Target, a dihydroorotate dehydrogenase sequence from Alphaproteobacteria: MQGVCLIYTCWPNADTAGQAAARVVEEGLCACANILPGMTSVYRWQGEIETGQECVALFKTSIAGAPALRERLLALHPHDEPAILALPVDASASSASFLDWVVAHSAGS

Starting antibody Fv: VH: EVQLQQSGAELVKPGASVKLSCTASGFTSTSPFIHWVKQRPEQGLEWIGRINTKKGDTRYDPKFQGKATITADTSSNSAYLQVSSLTSEDTAVYYCARTVRPSHPWDYWGQGTSVTVSS VL: DIQMTQTTSSLSASLGDRVTISCRASQDVYSNVNWYQQKPDGTVKLLIYYADNLQSGVPSRFSGSGSGTDYSLTISNLEQEDVATYFCQQKHEGRYTFGGGTKLEIK

Predicted structure:
């Protein structure tokens, strides 16, 4: 019943991602976050392929708590329309005790 | 070609209201937010607020709460700034700006609209 | 809220000079500082985003640096077209503030 999701997010740098992660973990909106510096984004702009240097942060939270986490991340994010994507976690293929820990530390209701 | 086109200069009397427009053209995928900025003569830039043109929600700097009203018309890709109860302090150039490129701050600005409040 | 201070309001330099414009935040802004150029005709353009990223189409003689509360914009090999006012900007909790601007003139 209690589901877990991984919230994939993109940030301009590791400092910004780290500040947001610390804040939302402290507020109980997710159990933990992973900050992966050194991401190259690739996209099309005005007919050309452009690249940018960014940072990925992955937040581990409950499915029930994910909407509250999303709203908080939107408020903390430097982008007006940030990339925030929820990825459902397959409970049967995951570490059961770790999923229980995530749920226990991320019920934002 | 991406453009933010603002309405023309305004000469208005104290106590009146003015409504300025900002129209986006030349693109398909952008952030839904349009921001408004005020610049008094020989002064710096002040953020007034922004609107999400798809959802209609707004946010204002506290200094402009009750003074400025931001609206949008999704069918015309336009945002509007209304400034009410005009005084000489409202004489300024008003800019709109937005993010067009992903993961960027405001990379496009309108040309500015001059508003002069005089009796 | 967060104040952005550009202590130098105007600056005069010669062609070919290296110029540094400073911006100080009242608290840590985690490199979320952008730099804008406003030409004398009022045209505003993004130069540097998130402290040290050069916007596409901006000459490489422009660069940004800094962390924490202290940020700077550097213009090397100054050219006549660089006559403008330069503003730093930050976003915090969904609100934006700008520095007071630094007007650059060439002798």
């Amino acid at each position: 019943m209690q589901g877990v999701c991984l919230i994939y997010t993109c940030w301009p740098n590791a400092d910004t991602a780290g500040q947001a992660a610390a804040r939302v973990v402290e507020e109980g909106l997710c159990a933990c976050a992973n900050i992966l510096p050194g991401m190259t984004s690739v996209y099309r702009w005005q007919g050309e392929i452009e690249t940018g240097q960014e940072c990925v942060a992955l937040f581990k939270t409950s499915i029930a708590g994910a909407p509250a986490l999303r709203e908080r991340l939107l408020a903390l994010h430097p982008h007006d329309e940030p990339a925030i994507l929820a990825l459902p976690v397959d409970a049967s293929a995951s570490s059961a005790s770790f999923l229980d820990w995530v749920v226990a530390h991320s019920a934002g209701s | 070609e991406v453009q933010l086109q603002q309405s023309g200069a305004e000469l208005v009397k104290p106590g009146a209201s003015v409504k300025l427009s900002c129209t986006a053209s030349g693109f398909t995928s952008t952030s839904p937010f349009i921001h408004w900025v005020k610049q008094r003569p020989e002064q710096g830039l002040e953020w007034i607020g922004r609107i999400n043109t798809k959802k209609g929600d707004t946010r204002y700097d506290p200094k402009f709460q009750g003074k400025a009203t931001i609206t949008a018309d999704t069918s015309s890709n336009s945002a509007y700034l209304q400034v009410s109860s005009l005084t000489s302090e409202d004489t300024a150039v008003y800019y709109c700006a937005r993010t067009v490129r992903p993961s960027h701050p405001w990379d496009y600005w309108g040309q500015g609209t001059s508003v002069t409040v005089s009796s | 809220d967060i104040q952005m201070t550009q202590t130098t309001s105007s600056l005069s330099a010669s062609l070919g000079d290296r110029v540094t414009i400073s911006c100080r935040a009242s608290q840590d802004v985690y490199s979320n500082v952008n730099w804008y150029q406003q030409k004398p005709d009022g045209t505003v353009k993004l130069l540097i985003y998130y402290a040290d990223n050069l916007q596409s189409g901006v000459p490489s003689r422009f660069s940004g640096s800094g962390s924490g509360t202290d940020y700077s914009l550097t213009i090397s090999n100054l050219e006549q077209e660089d006559v403008a006012t330069y503003f730093c900007q930050q976003k915090h909790e969904g609100r934006y503030t700008f520095g007071g601007g630094t007007k650059l003139e060439i002798k």

The target site combines a strand surface (Tyr43, Trp45, Glu50, Glu54), a loop from His77 to Glu81, and helical residues including Asp15, Arg23 and Arg72. Numbering is sequential along each chain. Binder residues are marked heavy-chain or light-chain; all others are the target's.

Every structure and outcome here is computed, not measured. Each design is compared with the reference, the best so far.

## Design 1

Heavy-chain Tyr108 rests against Trp45, and light-chain Tyr96 hydrogen-bonds to Asp80. After heavy-chain Tyr108→Arg + light-chain Tyr96→Val, does the antibody bind more or less avidly?

Prediction: Apparently neither. The arginine only grazes Gln46 and the valine has no lasting contact, so both tyrosines seem dispensable here. The reference stands.

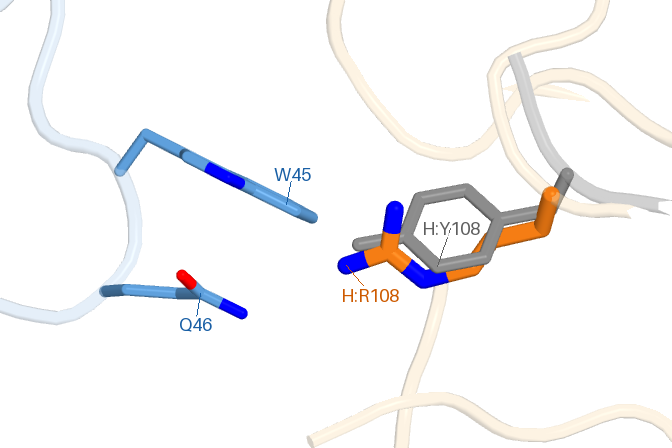
Heavy-chain Tyr108→Arg near Trp45 and Gln46, with the old side chain gray, the new one orange and target residues blue. Throughout, dashed lines are the polar contacts of just the one model drawn; the description keeps to bonds found in a majority of the models.

## Design 2

Heavy-chain Arg101 lies against Tyr43 and Trp45 and forms a salt bridge with Glu50. Does heavy-chain Arg101→Glu + light-chain Tyr96→Phe, which also removes the hydroxyl facing Asp80, make the antibody stick better?

Prediction: No, binding is much worse, and no reliable pose emerges. Since Design 1 tolerates losing that hydroxyl, the likelier cause is an acid facing Glu50.

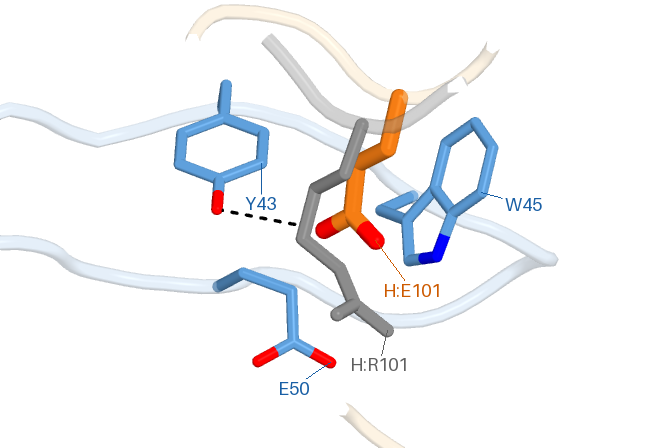
Heavy-chain Arg101→Glu with Tyr43, Trp45 and Glu50.

## Design 3

Light-chain Tyr30 touches Asp15 and Gln19, with a backbone hydrogen bond to Thr16; light-chain Ser56 brushes Glu50. What does light-chain Tyr30→Leu + Ser56→Asp do to target engagement?

Prediction: Probably weaker engagement. The pose is uncertain, so lost aromatic packing and repulsion from Glu50 are only possible explanations.

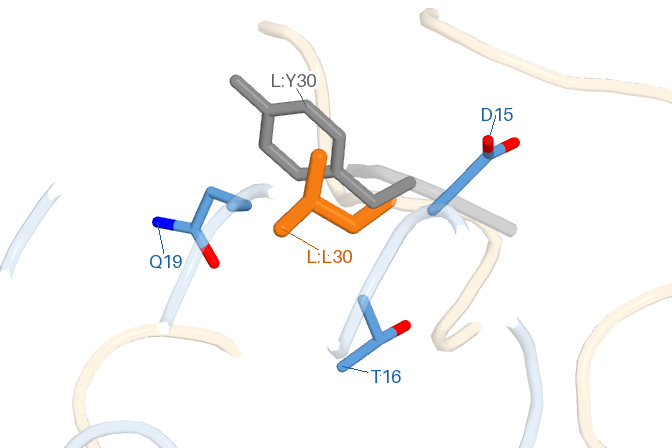
Light-chain Tyr30→Leu, overlaid on the earlier pose, with Asp15, Thr16 and Gln19.

## Design 4

Heavy-chain Ser103 hydrogen-bonds to Glu54 and, through the backbone, to His79. Does heavy-chain Ser103→Lys make the binder stickier?

Prediction: Yes, stickier. Lysine keeps the backbone bond, lies along Tyr43 and His79, and forms a salt bridge with Glu54. Its reach and charge plausibly outweigh the light-chain hydrogen bonds lost to Thr16 and His79. This becomes the reference.

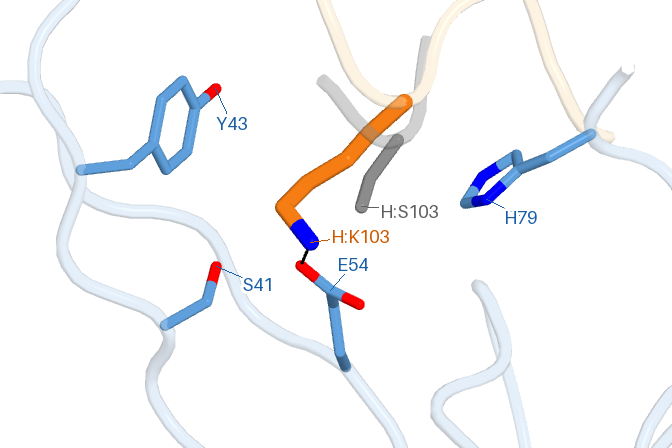
Heavy-chain Ser103→Lys with Ser41, Tyr43, Glu54 and His79.

## Design 5

Heavy-chain Pro102 sits against Tyr43 and Trp45, and light-chain Tyr50 against Pro12, Pro78 and His79. Does heavy-chain Pro102→Leu + light-chain Tyr50→Lys improve recognition?

Prediction: No, recognition is essentially unaffected. The leucine merely skims Glu81, and the lysine retains only Pro12. New hydrogen bonds elsewhere, to Ser41, Asn13 and Thr16, may compensate. Neither substitution is kept.

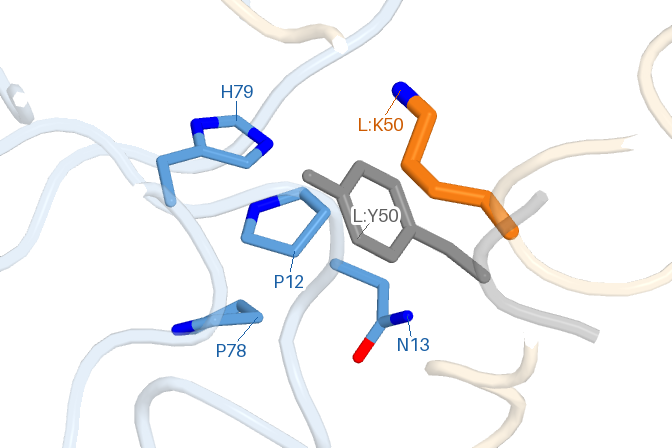
Light-chain Tyr50→Lys with Pro12, Asn13, Pro78 and His79.

## Design 6

Heavy-chain Arg101 now contacts Trp45 and Glu50, while light-chain Tyr50 covers Pro12, Pro78 and His79. Up, down or flat: where does heavy-chain Arg101→His + light-chain Tyr50→Ser take binding?

Prediction: Down. Histidine meets Tyr43 and Trp45 but offers Glu50 a hydrogen bond in place of a salt bridge, and serine scarcely reaches Pro12. Either loss could matter.

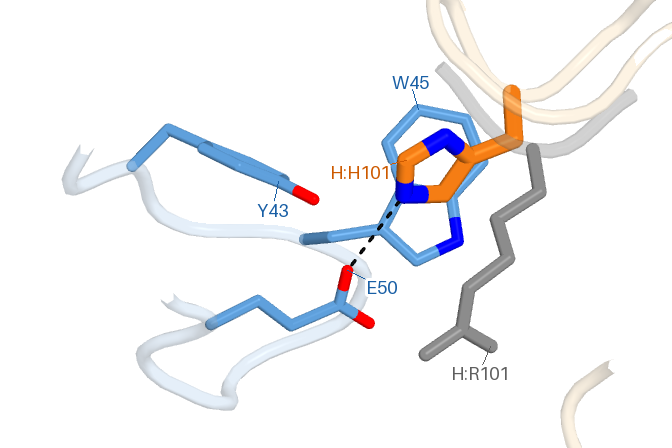
Heavy-chain Arg101→His with Tyr43, Trp45 and Glu50.

## Design 7

Light-chain Lys91 touches Pro78, bonds to the backbone of His77 and His79, and pairs with Asp80. Light-chain Tyr50 lies against the same loop. After light-chain Tyr50→Trp + Lys91→Tyr, is binding more or less avid?

Prediction: Far less avid, it seems, with no dependable pose. Removing the lysine's charge may be responsible, although larger rings could also crowd the loop.

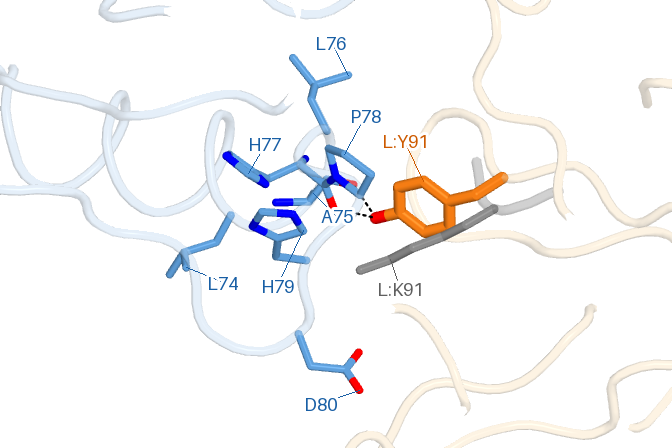
Light-chain Lys91→Tyr beside target residues Leu74 through Asp80.

## Design 8

Heavy-chain His104 grazes His79, and light-chain Glu93 forms salt bridges with Arg23 and Arg72. Does heavy-chain His104→Leu + light-chain Glu93→Tyr help the antibody stick?

Prediction: No, it makes binding much worse. The model finds no convincing pose. Depriving the arginines of their acidic partner is a plausible cause, but it is not tested alone.

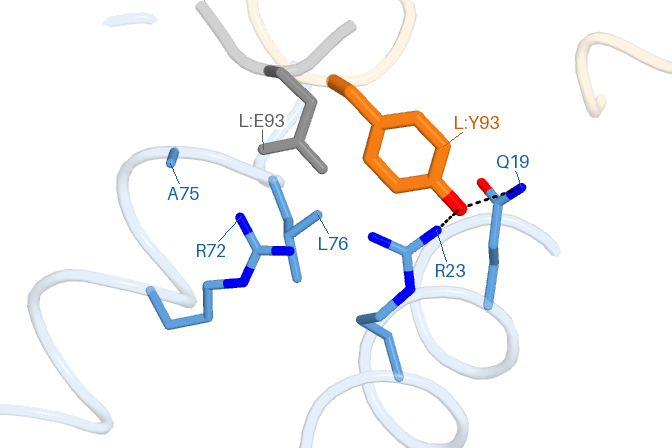
Light-chain Glu93→Tyr with Gln19, Arg23, Arg72, Ala75 and Leu76.

## Design 9

Heavy-chain His104 has only a glancing contact with His79, as light-chain Gly94 has with Ala75. What follows for engagement from heavy-chain His104→Arg + light-chain Gly94→Tyr?

Prediction: Probably stronger engagement. The tyrosine settles against Leu74 and Ala75 and hydrogen-bonds to the Ala75 backbone, while the arginine just brushes Tyr43. Covering the helix end may explain the gain, though the substitutions are never separated. Both enter the reference.

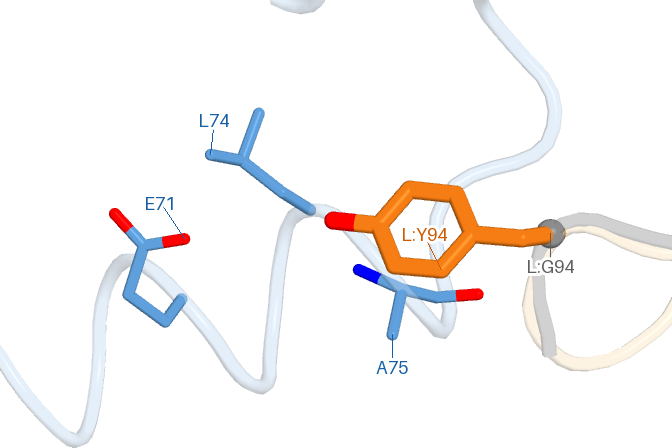
Light-chain Gly94→Tyr with Glu71, Leu74 and Ala75.

## Design 10

Heavy-chain Phe27 rests on Trp45 and Gln46; light-chain Lys91 holds the backbone from His77 to His79 and pairs with Asp80. Is the binder stickier with heavy-chain Phe27→Met + light-chain Lys91→Glu?

Prediction: No, far less sticky. Methionine keeps only Gln46, glutamate hardly reaches Pro78, and heavy-chain His35 loses its bond to Asp80. A loop presenting carbonyls and an acid probably disfavors negative charge.

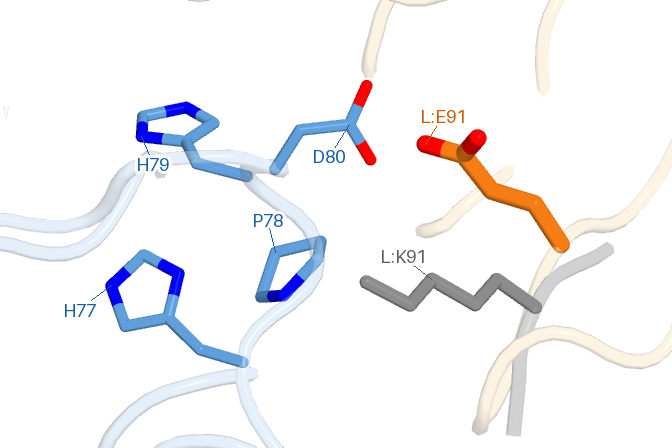
Light-chain Lys91→Glu with His77, Pro78, His79 and Asp80.

## Design 11

Heavy-chain Phe27 contacts Trp45 and Gln46, and light-chain Tyr96 bonds to Asp80. Does heavy-chain Phe27→Trp + light-chain Tyr96→Glu confer better recognition?

Prediction: No, recognition worsens sharply. Neither new residue holds a stable contact. Valine is tolerated at light-chain 96 in Design 1, so the trouble may be an acid near Asp80, or the lost packing on Trp45.

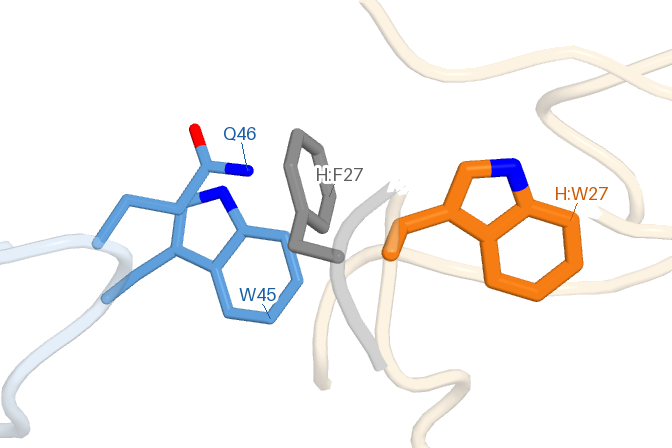
Heavy-chain Phe27→Trp with Trp45 and Gln46.

## Design 12

Heavy-chain Lys54 makes no persistent target contact. Does heavy-chain Lys54→Glu send binding up, down or leave it flat?

Prediction: Flat. Glutamate makes none either, suggesting that charge matters little this far from the target. The reference stands.

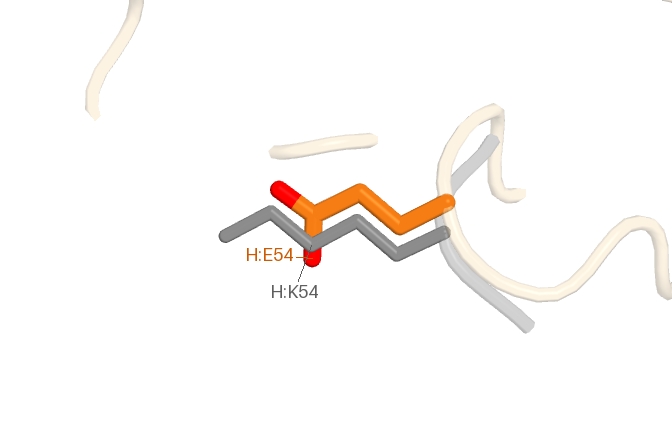
Heavy-chain Lys54→Glu, with no target residue close enough to draw.

## Design 13

Heavy-chain Thr99 skims Asp80, and light-chain His92 skims Gln19 and Arg23. After heavy-chain Thr99→Val + light-chain His92→Asp, does the antibody bind more or less avidly?

Prediction: More avidly, it seems. Valine packs against Asp80, and aspartate forms a salt bridge with Arg23. Either could contribute, even as light-chain Lys91 loses its hold on Pro78 and His79. Both join the reference.

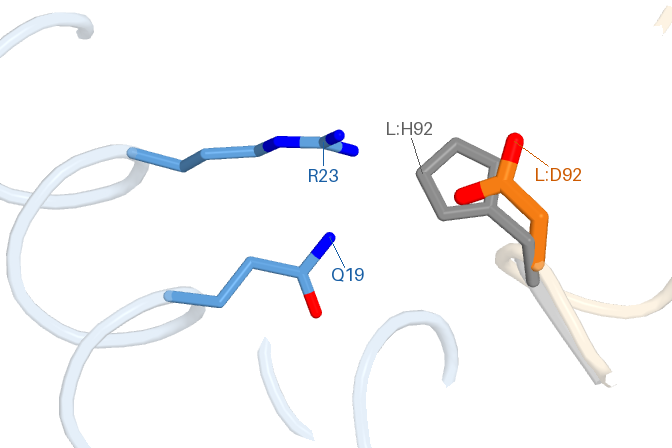
Light-chain His92→Asp with Gln19 and Arg23.

## Design 14

Heavy-chain Lys103 lies along Tyr43 and His79 and pairs with Glu54. Does heavy-chain Lys103→Asp make the antibody stick better?

Prediction: No, binding is worse. Aspartate hydrogen-bonds to Tyr43 but brings like charge close to Glu54. Together with Design 4, this suggests a preference for a long, positive side chain.

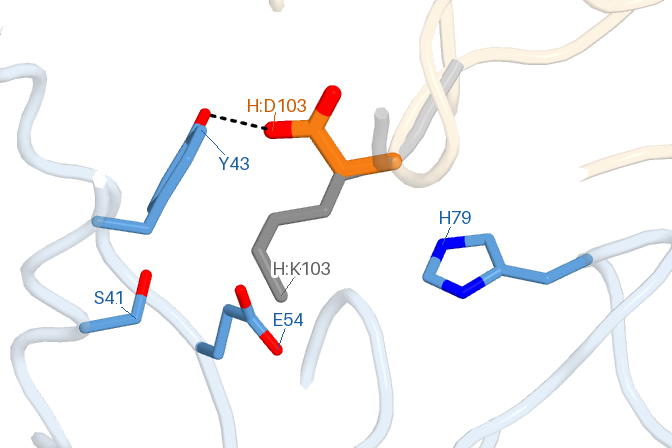
Heavy-chain Lys103→Asp with Ser41, Tyr43, Glu54 and His79.

## Design 15

Light-chain Arg95 has no lasting contact with the target. How does light-chain Arg95→Ile affect engagement?

Prediction: Probably no change. Isoleucine also stays clear of the target, and small hydrogen-bond shifts elsewhere seem to balance out. It is not kept.

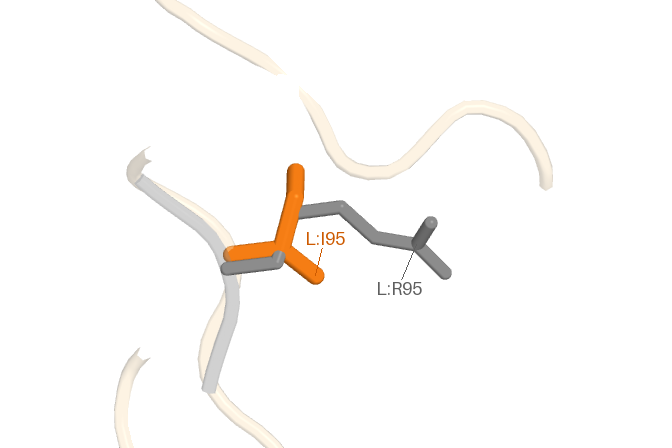
Light-chain Arg95→Ile, with no target residue close enough to draw.

## What the target favors

Design 13 is the best overall, carrying heavy-chain Thr99→Val + Ser103→Lys + His104→Arg and light-chain His92→Asp + Gly94→Tyr. It is predicted to bind far better than the start, with moderate confidence in the interface.

Final sequence: VH: EVQLQQSGAELVKPGASVKLSCTASGFTSTSPFIHWVKQRPEQGLEWIGRINTKKGDTRYDPKFQGKATITADTSSNSAYLQVSSLTSEDTAVYYCARVVRPKRPWDYWGQGTSVTVSS VL: DIQMTQTTSSLSASLGDRVTISCRASQDVYSNVNWYQQKPDGTVKLLIYYADNLQSGVPSRFSGSGSGTDYSLTISNLEQEDVATYFCQQKDEYRYTFGGGTKLEIK

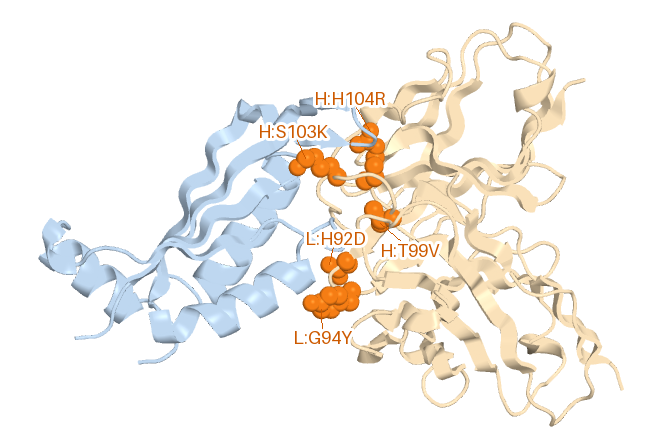
The final complex, with the target pale blue, the binder pale orange and substituted side chains as orange spheres.

The predictions favor matching charge patch by patch. The strand surface suits long, positive side chains: heavy-chain Lys103 for Glu54, the only position supported by single substitutions, and heavy-chain Arg101 for Glu50. Arg23 and Arg72 suit acids at light-chain 92 and 93.

The central loop appears to prefer lysine at light-chain 91, with heavy-chain Ser31, Phe33, His35 and Val99 surrounding Asp80. An aromatic at light-chain 94 can cover Leu74 and Ala75, and light-chain Tyr30 and heavy-chain Phe27 seem worth retaining.

The models argue against acids at heavy-chain 101 and 103 or light-chain 91 and 96, and against giving up light-chain Glu93, though most of that evidence comes from paired substitutions.